Scientist: The target is a bacterial TerB family tellurite resistance protein.

Target sequence: MPPLSELGKFKRLAELFVLAMKVNLTITHEQHQMAIYCLTEYGLSEHQAESFLNSGFEKLERGLIRNPELVMQAVADAFRPRDHGYILSQIQAILETQPITEEVQKFFDRCCEYLYHEM

Starting minibinder sequence: SPKEQWKFWRELYQALRKEAPELLKNPEEGRKKAVKMGRERGLKDFTEEEAKRRLERLARVLGR

In silico complex, binder last:
């Protein structure tokens, strides 16, 4: 279980995963399950992960996520640079459940602008 | 880099998904085969630990 003081960063990560799931406008069961599992890799329960994703989806539905890049920046700020590569692999896992469209490629490239650090 | 390896990861996912029933039957052998599949597709640094993680994700998303 992650500490209560860190739940805010996982809520921001869930928002980013919601954006990844919505890139092609349709969310499949497989994609949704992948996003849930990726959040549980940090020690969240499945119920917590689902709750965070639902909250992110509600924000998107209400137009409260106006700029996806602000979410990418918030995740980059909330997680240590050494964690960014792992987050990119999780975004990759969510996106690769569906065919690689031009929109999928653009979304991933944008995530890399905030989360990839060449050493 | 993740950007340059994106196509190889997508190809690996599709290959693992296609063979998931066999790969998930015996986790130890499945991980070793998954490593081989990734390396054959150009992921030279693909490890058993990464293969384990990807197979665990697959088991979840396919309902086993």
């Amino acid at each position: 279980m992650p500490p209560l003081s860190e739940l805010g960063k996982f809520k921001r990560l869930a928002e980013l995963f919601v954006l990844a799931m919505k890139v092609n406008l349709t969310i499949t069961h497989e994609q949704h399950q992948m996003a849930i599992y990726c959040l549980t890799e940090y020690g969240l329960s499945e119920h917590q992960a689902e709750s965070f994703l639902n909250s992110g989806f509600e924000k998107l539905e209400r137009g409260l996520i106006r700029n996806p890049e602000l979410v990418m920046q918030a995740v980059a700020d909330a997680f240590r640079p050494r964690d960014h590569g792992y987050i990119l692999s999780q975004i990759q896992a969510i996106l690769e459940t569906q065919p690689i469209t031009e929109e999928v490629q653009k979304f991933f490239d944008r995530c890399c602008e905030y989360l990839y650090h060449e050493m | 880099s993740p950007k340059e390896q994106w196509k190889f990861w997508r190809e690996l996912y599709q290959a693992l998904r296609k063979e998931a029933p066999e790969l998930l039957k015996n986790p130890e052998e499945g991980r070793k085969k998954a490593v081989k599949m990734g390396r054959e597709r150009g992921l030279k640094d693909f490890t058993e630990e990464e293969a384990k993680r990807r197979l665990e994700r697959l088991a979840r998303v396919l309902g086993r």

Colleague: Every structure and outcome here is a prediction, and none rests on measured binding.

Scientist: The first mutant is R60Y. In the binder's third helix, Arg60 lies against the target's Tyr37 and forms a salt bridge with its Glu46. What does tyrosine do there?

Colleague: It makes a far better predicted binder, which becomes the parent sequence. Tyr60 keeps both neighbours, hydrogen bonds to Glu46 and also reaches the target's Gln33, while binder Ser1 loses touch with target Tyr116. The ring probably covers this surface more fully, with its hydroxyl still offering the carboxylate a partner.

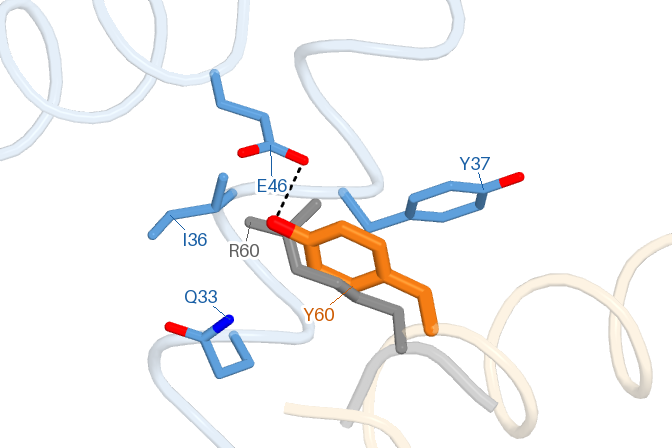
R60Y beside Gln33, Ile36, Tyr37 and Glu46, with the old side chain gray, the new one orange and target residues blue. These views use one predicted model apiece and draw its polar contacts as dashes; the discussion ignores those that don't recur across predictions.

Scientist: Next door, binder Val61 nestles against the target's Glu30, Gln33 and Met34. How does V61H fare?

Colleague: That mutant is a far poorer predicted binder, so valine stays. No reliable bound arrangement emerges, which leaves no new contacts to inspect. My inference is that the larger, more polar histidine fits badly where a compact hydrophobic group sits.

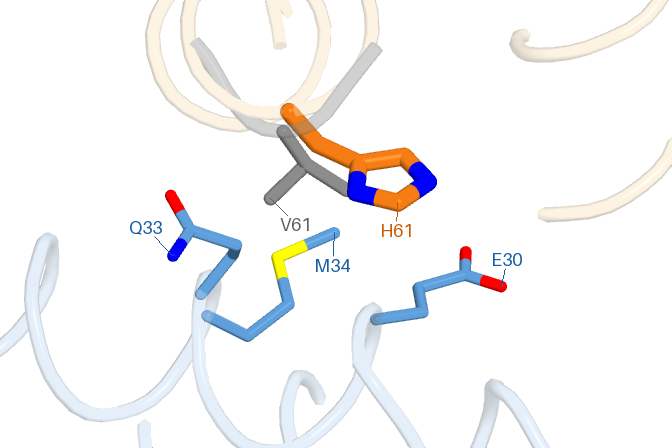
V61H with target residues Glu30, Gln33 and Met34.

Scientist: What about K3R together with E56V? Lys3, in the binder's first helix, touches target Asp109, and Glu56, in the third, only grazes target Tyr37.

Colleague: The pair gives a much poorer predicted binder, and neither mutation is kept. Arg3 touches the target's Asp109 and Cys112, Val56 rests on Tyr37, and binder Arg10 gains a hydrogen bond to the backbone of target Gln98. These contacts don't explain the decline, and neither mutation can be blamed individually.

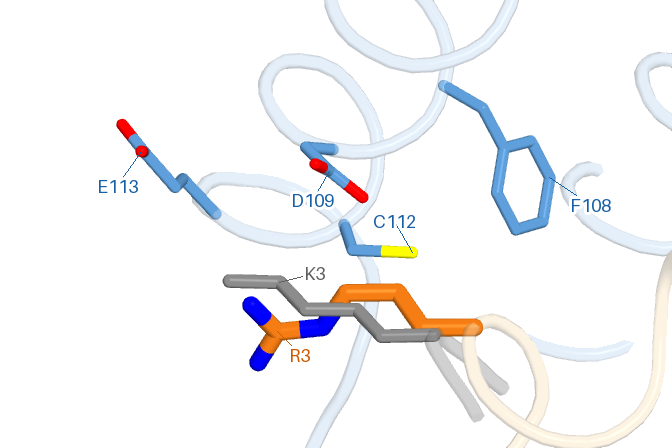
K3R with target residues Phe108, Asp109, Cys112 and Glu113.

Scientist: Tyr13, in the binder's first helix, hydrogen bonds to the target's Glu30 and lies against its Glu96 and Thr97. What happens with Y13V?

Colleague: The result is a far poorer predicted binder than the parent sequence. Val13 touches only Glu96. The binder's Arg10 also loses its hydrogen bond to the Glu96 backbone and its contact with target Gln98, and binder Arg17 stops packing against Glu30, although Ser1 regains its contact. Valine seems too short to span the two target helices that tyrosine connects.

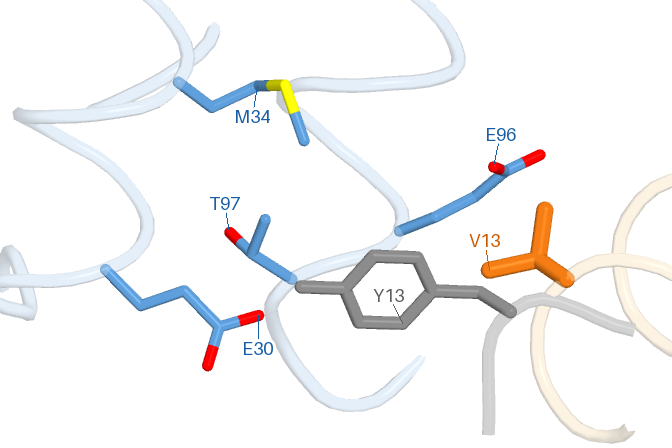
Y13V with target residues Glu30, Met34, Glu96 and Thr97.

Scientist: Back at binder Val61, among the target's Glu30, Gln33 and Met34, what does V61P give?

Colleague: A much poorer predicted binder, which cannot be placed on the target with confidence. Proline lacks the backbone amide hydrogen that a helix uses, so it may distort the end of the third helix as well as remove valine's packing.

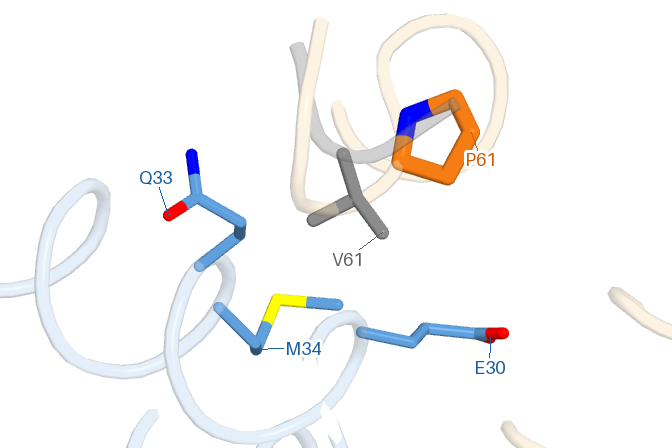
V61P laid onto the parent sequence's pose, with target residues Glu30, Gln33 and Met34.

Scientist: Binder Tyr60 contacts the target's Gln33 and Tyr37 and hydrogen bonds to its Glu46. How does Y60N compare?

Colleague: It is a poorer predicted binder by a wide margin, so tyrosine remains. Asn60 retains only the contact with Tyr37. Asparagine can form hydrogen bonds, but it apparently lacks the reach to find Glu46 and the breadth to cover this patch.

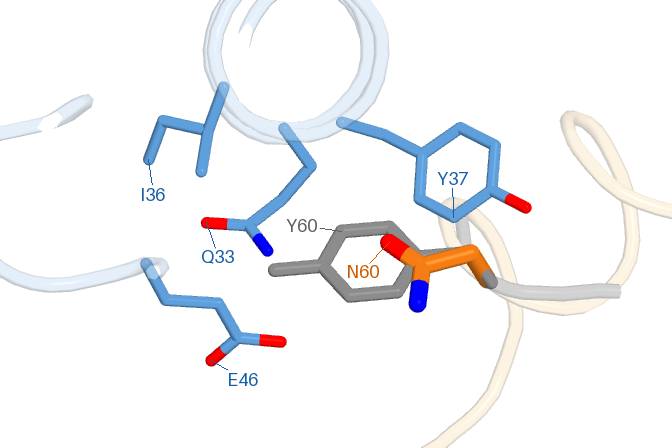
Y60N with target residues Gln33, Ile36, Tyr37 and Glu46.

Scientist: Y13E replaces the binder tyrosine that links the target's Glu30 with its Glu96 and Thr97. What follows?

Colleague: This mutant is a far poorer predicted binder. Glu13 touches only Glu96, bringing like charges together. Binder Arg54 gains a hydrogen bond to target Gln92, but the binder's Arg10 and Arg17 suffer the same losses as with Y13V. Repulsion may contribute, though the result with uncharged valine suggests that losing tyrosine's reach is costly in itself.

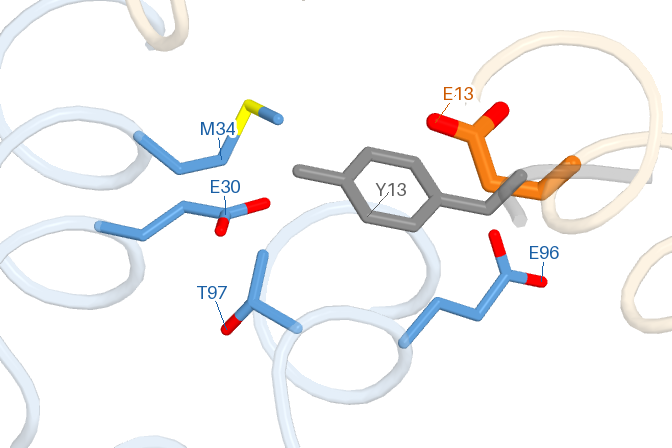
Y13E with target residues Glu30, Met34, Glu96 and Thr97.

Scientist: Now take R10F with R57E. Binder Arg10 hydrogen bonds to the target backbone at Glu96 and Thr97 and touches Gln98 and Ile100. Binder Arg57 lies along the target's Met34 and Tyr37 and forms a salt bridge with its Glu41.

Colleague: Together they yield a much poorer predicted binder with no dependable pose, and both arginines stay. Phenylalanine's side chain cannot donate those hydrogen bonds, and glutamate would be expected to repel Glu41. Either or both could be responsible.

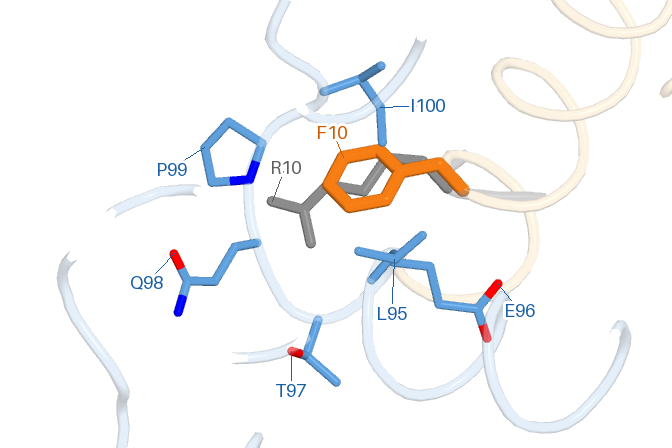
R10F laid onto the parent sequence's pose, with the target stretch from Leu95 to Ile100.

Scientist: Binder Glu56 just brushes the target's Tyr37. What is the effect of E56P?

Colleague: It produces a far poorer predicted binder. Pro56 makes the same glancing contact, so the interface offers no explanation. A proline within the third helix plausibly disturbs the segment that presents the binder's Arg57, Tyr60 and Val61.

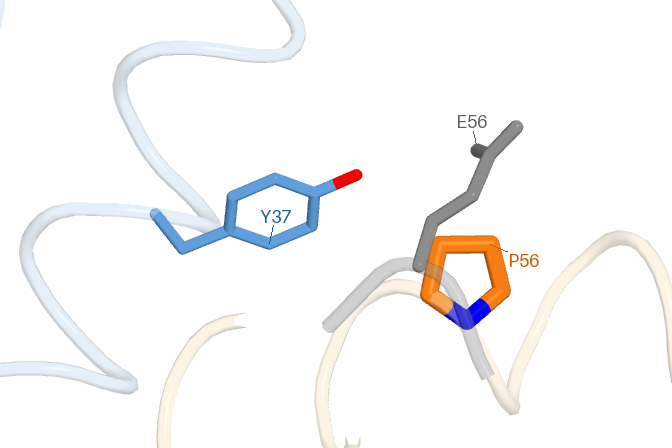
E56P with target residue Tyr37.

Scientist: And R10K? In the binder's first helix, Arg10 bonds to the backbone of the target's Glu96 and Thr97 and leans on its Gln98 and Ile100.

Colleague: Lysine makes it a poorer predicted binder, so the parent sequence stands. Lys10 hydrogen bonds to the backbone of Glu96 and Gln98 and still touches Glu96 and Ile100, but gives up the Thr97 bond and the packing against Gln98. Charge alone appears insufficient. Arginine's flat end, with several hydrogen bond donors, may suit these backbone carbonyls better.

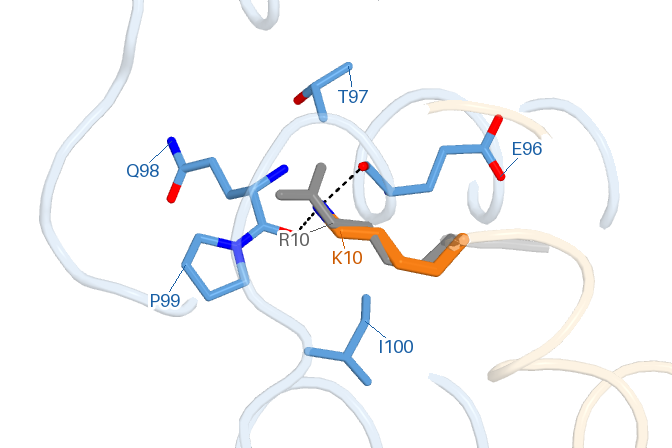
R10K with the target stretch from Glu96 to Ile100.

Scientist: Trp6, also in the binder's first helix, sits against the target's Leu95, Ile100, Val104, Gln105 and Phe108. What comes of W6L?

Colleague: A better predicted binder, and the new parent sequence. Leu6 keeps Ile100, Gln105 and Phe108, leaves Leu95 and Val104, and picks up target Gln92. Binder Arg10 now also touches target Pro99. Leucine may settle more easily into this largely hydrophobic patch than the bulky indole does, even though it reaches less of it.

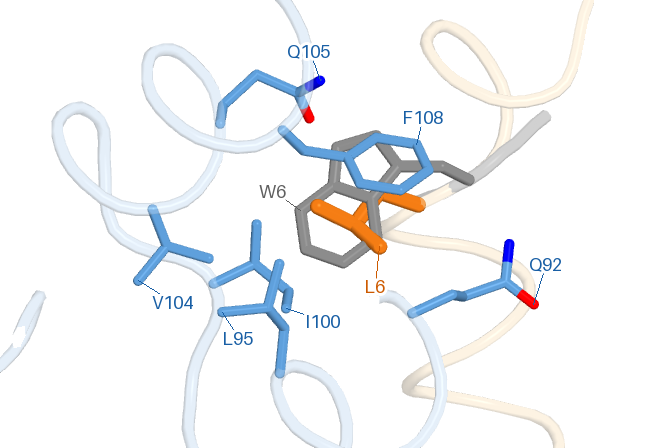
W6L with target residues Gln92, Leu95, Ile100, Val104, Gln105 and Phe108.

Scientist: How about Y60I, at the binder tyrosine that covers the target's Gln33 and Tyr37 and bonds to its Glu46?

Colleague: Isoleucine leaves a far poorer predicted binder and is dropped. Ile60 touches only Tyr37, and binder Arg64 loses its contacts with the target's His29, Gln33 and Glu46. New hydrogen bonds from binder Trp9 to target Gln92 and from binder Arg57 to target Tyr86 don't compensate. Taken with asparagine and arginine, this suggests the site favors length and a polar tip, best supplied by tyrosine.

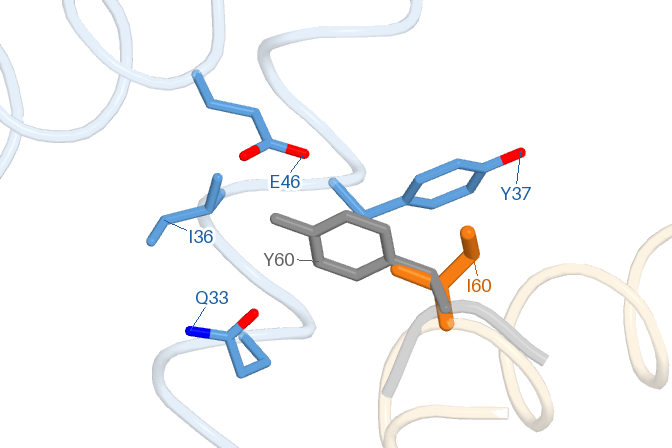
Y60I with target residues Gln33, Ile36, Tyr37 and Glu46.

Scientist: The next mutant combines K3Y and R57W. Binder Lys3 currently touches the target's Phe108 and Cys112, while binder Arg57 meets its Met34, Tyr37 and Glu41. How does it do?

Colleague: It is a much poorer predicted binder, and it docks differently. Tyr3 lands by the target's Ile36, Tyr37 and Glu46. Trp57 moves to the patch around target Leu95, Ile100 and Phe108 and hydrogen bonds to the Gln98 backbone. Losing the salt bridge and adding aromatic groups may encourage this other arrangement, but the two mutations' effects cannot be separated.

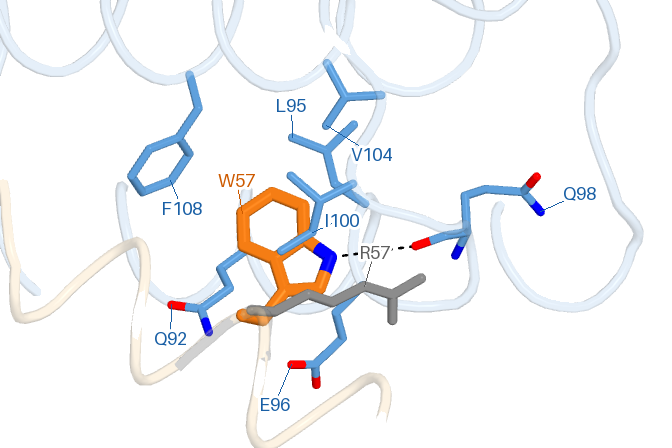
R57W with the old binder laid onto the new pose, near target residues including Leu95, Gln98, Ile100 and Phe108.

Scientist: Lys7, in the binder's first helix, rests against target Ile100. Does K7E change anything?

Colleague: It is about as good a predicted binder as the parent sequence, which is retained. Glu7 still touches Ile100, and binder Arg57 gains a hydrogen bond to target Ser89. The Ile100 contact probably uses the side chain's carbon stem, making the charge at its tip unimportant.

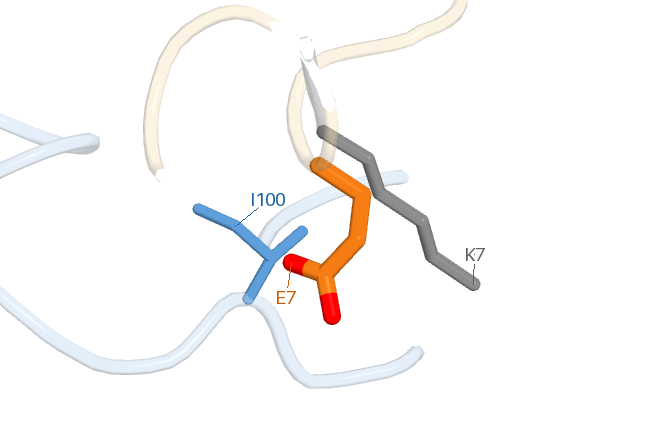
K7E with target residue Ile100.

Scientist: Consider W9R plus E56K. Trp9, in the binder's first helix, lies against target Gln92, and binder Glu56 skims target Tyr37.

Colleague: This pair makes a better predicted binder, and both mutations enter the parent sequence. Arg9 hydrogen bonds to the target's Gln92 and Ser89 backbone and forms a salt bridge with its Glu96. The backbone of binder Pro2 also bonds to Gln92, while Lys56 scarcely reaches Tyr37. Added positive charge may suit this acidic surface, but neither mutation can take the credit alone.

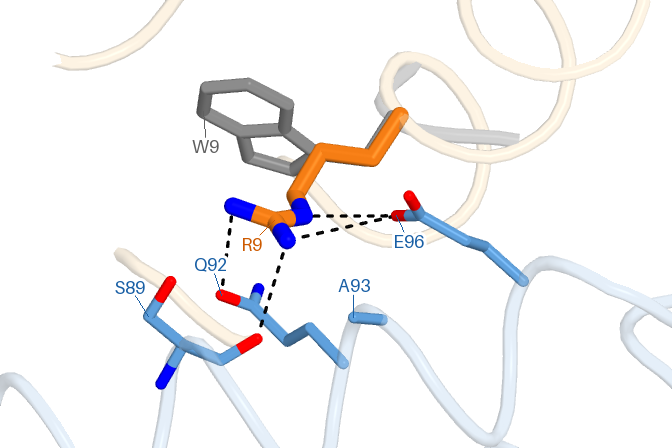
W9R with target residues Ser89, Gln92, Ala93 and Glu96.

Scientist: Then what does R9F do, given binder Arg9's links to the target's Ser89, Gln92 and Glu96?

Colleague: As a predicted binder it is essentially unchanged, and Arg9 stays. Phe9 simply rests on Gln92, with the arginine's polar contacts and the hydrogen bond from binder Pro2 gone. Those bonds therefore look dispensable, or aromatic packing makes up for them. An attractive salt bridge in a model need not be the source of a gain.

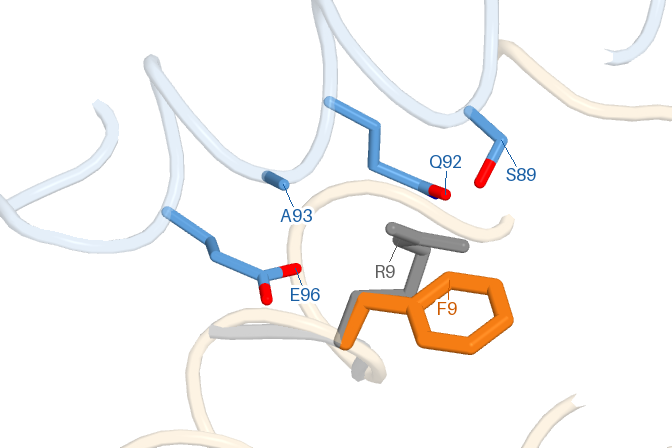
R9F with target residues Ser89, Gln92, Ala93 and Glu96.

Scientist: L6W puts tryptophan back where binder Leu6 touches the target's Gln92, Ile100, Gln105 and Phe108. How does it fare in this parent sequence?

Colleague: The reversal gives a poorer predicted binder, so leucine is kept. Trp6 gains target Leu95 but loses Gln105, and binder Pro2 loses its contacts with the target's Gln92, Phe108 and Tyr116. This agrees with the earlier comparison and suggests the large ring hinders the seating of the first helix.

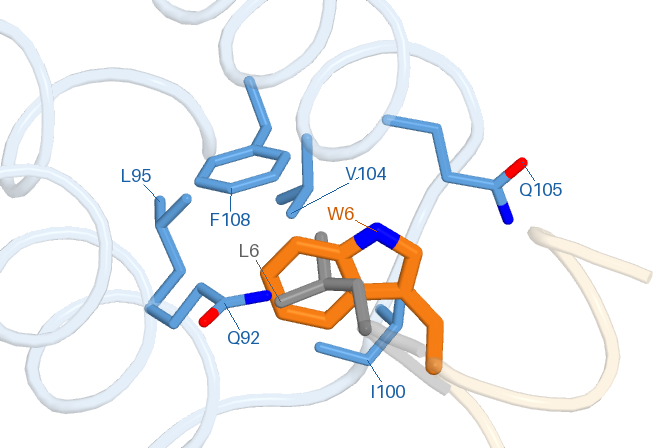
L6W with target residues Gln92, Leu95, Ile100, Val104, Gln105 and Phe108.

Scientist: Binder Lys3 now touches the target's Asp109 and Cys112, and its backbone hydrogen bonds to target Gln105. What about K3I?

Colleague: It is neither a clearly better nor a clearly poorer predicted binder, and it isn't adopted. Ile3 lies against the target's Gln105, Phe108 and Asp109. Binder Pro2 trades target Gln92 and Phe108 for Cys112, binder Arg57 bonds to target Tyr86, and binder Tyr13 loses its packing against target Glu30. The gains and losses may roughly cancel.

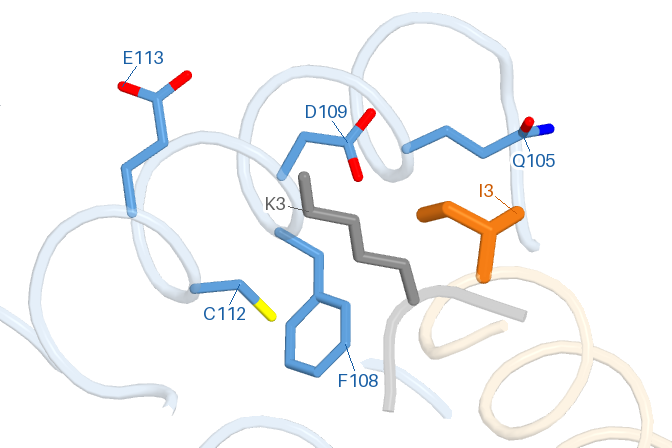
K3I with target residues Gln105, Phe108, Asp109, Cys112 and Glu113.

Scientist: Arg53, in the binder's third helix, leans on target Tyr86. What does R53I give?

Colleague: A comparable predicted binder, leaving the parent sequence as it is. Ile53 makes only faint contact with the target's Glu41 and Tyr86, while binder Arg57 gains a hydrogen bond to Tyr86. Either Arg53 contributes little or its neighbour offsets the loss.

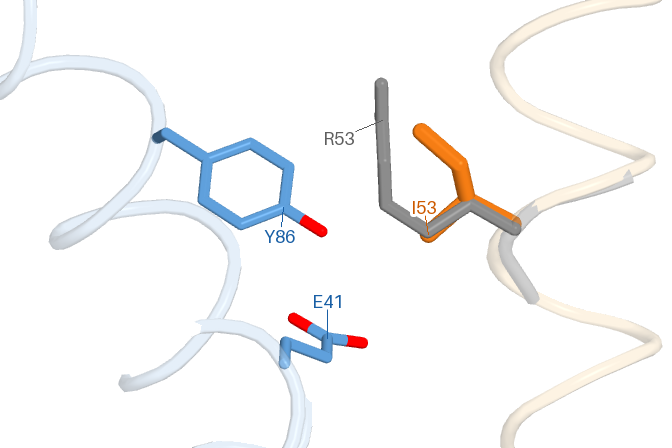
R53I with target residues Glu41 and Tyr86.

Scientist: Which design comes out best overall?

Colleague: The one carrying W6L, W9R, E56K and R60Y. It is a far better predicted binder than the starting design, and its interface is modelled with confidence.

Final sequence: SPKEQLKFRRELYQALRKEAPELLKNPEEGRKKAVKMGRERGLKDFTEEEAKRRLKRLAYVLGR

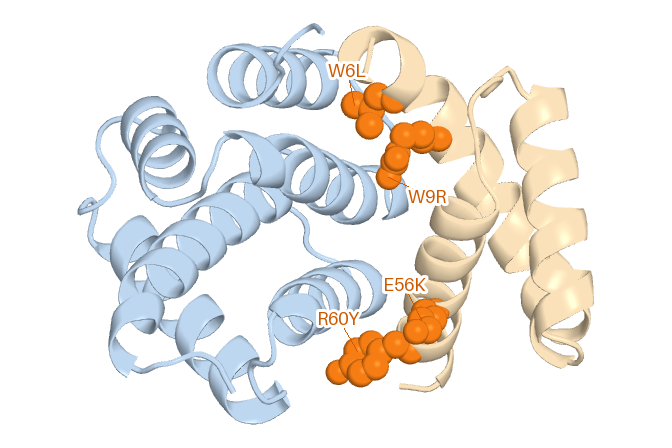
The final complex, with the target pale blue, the binder pale orange and side chains that differ from the start as orange spheres.

Scientist: So what does this target want from a binder?

Colleague: The predictions favor two helices that combine close packing with hydrogen bond donors for an acidic surface. On the binder's first helix, they prefer leucine to tryptophan at position 6, by the target's Ile100 and Phe108. They favor arginine at 10 for the target backbone at Glu96 and Thr97, and tyrosine at 13 to span target Glu30 and Glu96. On the third helix, they favor tyrosine at 60, across the target's Gln33, Tyr37 and Glu46, and compact valine at 61, against its Met34. Binder Arg57, paired with target Glu41, looks worth keeping, though it changes only in double mutants.

Binder positions 3, 7, 9 and 53 each tolerate a quite different side chain. The predictions argue against shorter residues at 13 or 60, an acid at 13 beside target Glu96, histidine at 61, and proline in the third helix, even at a position that hardly meets the target.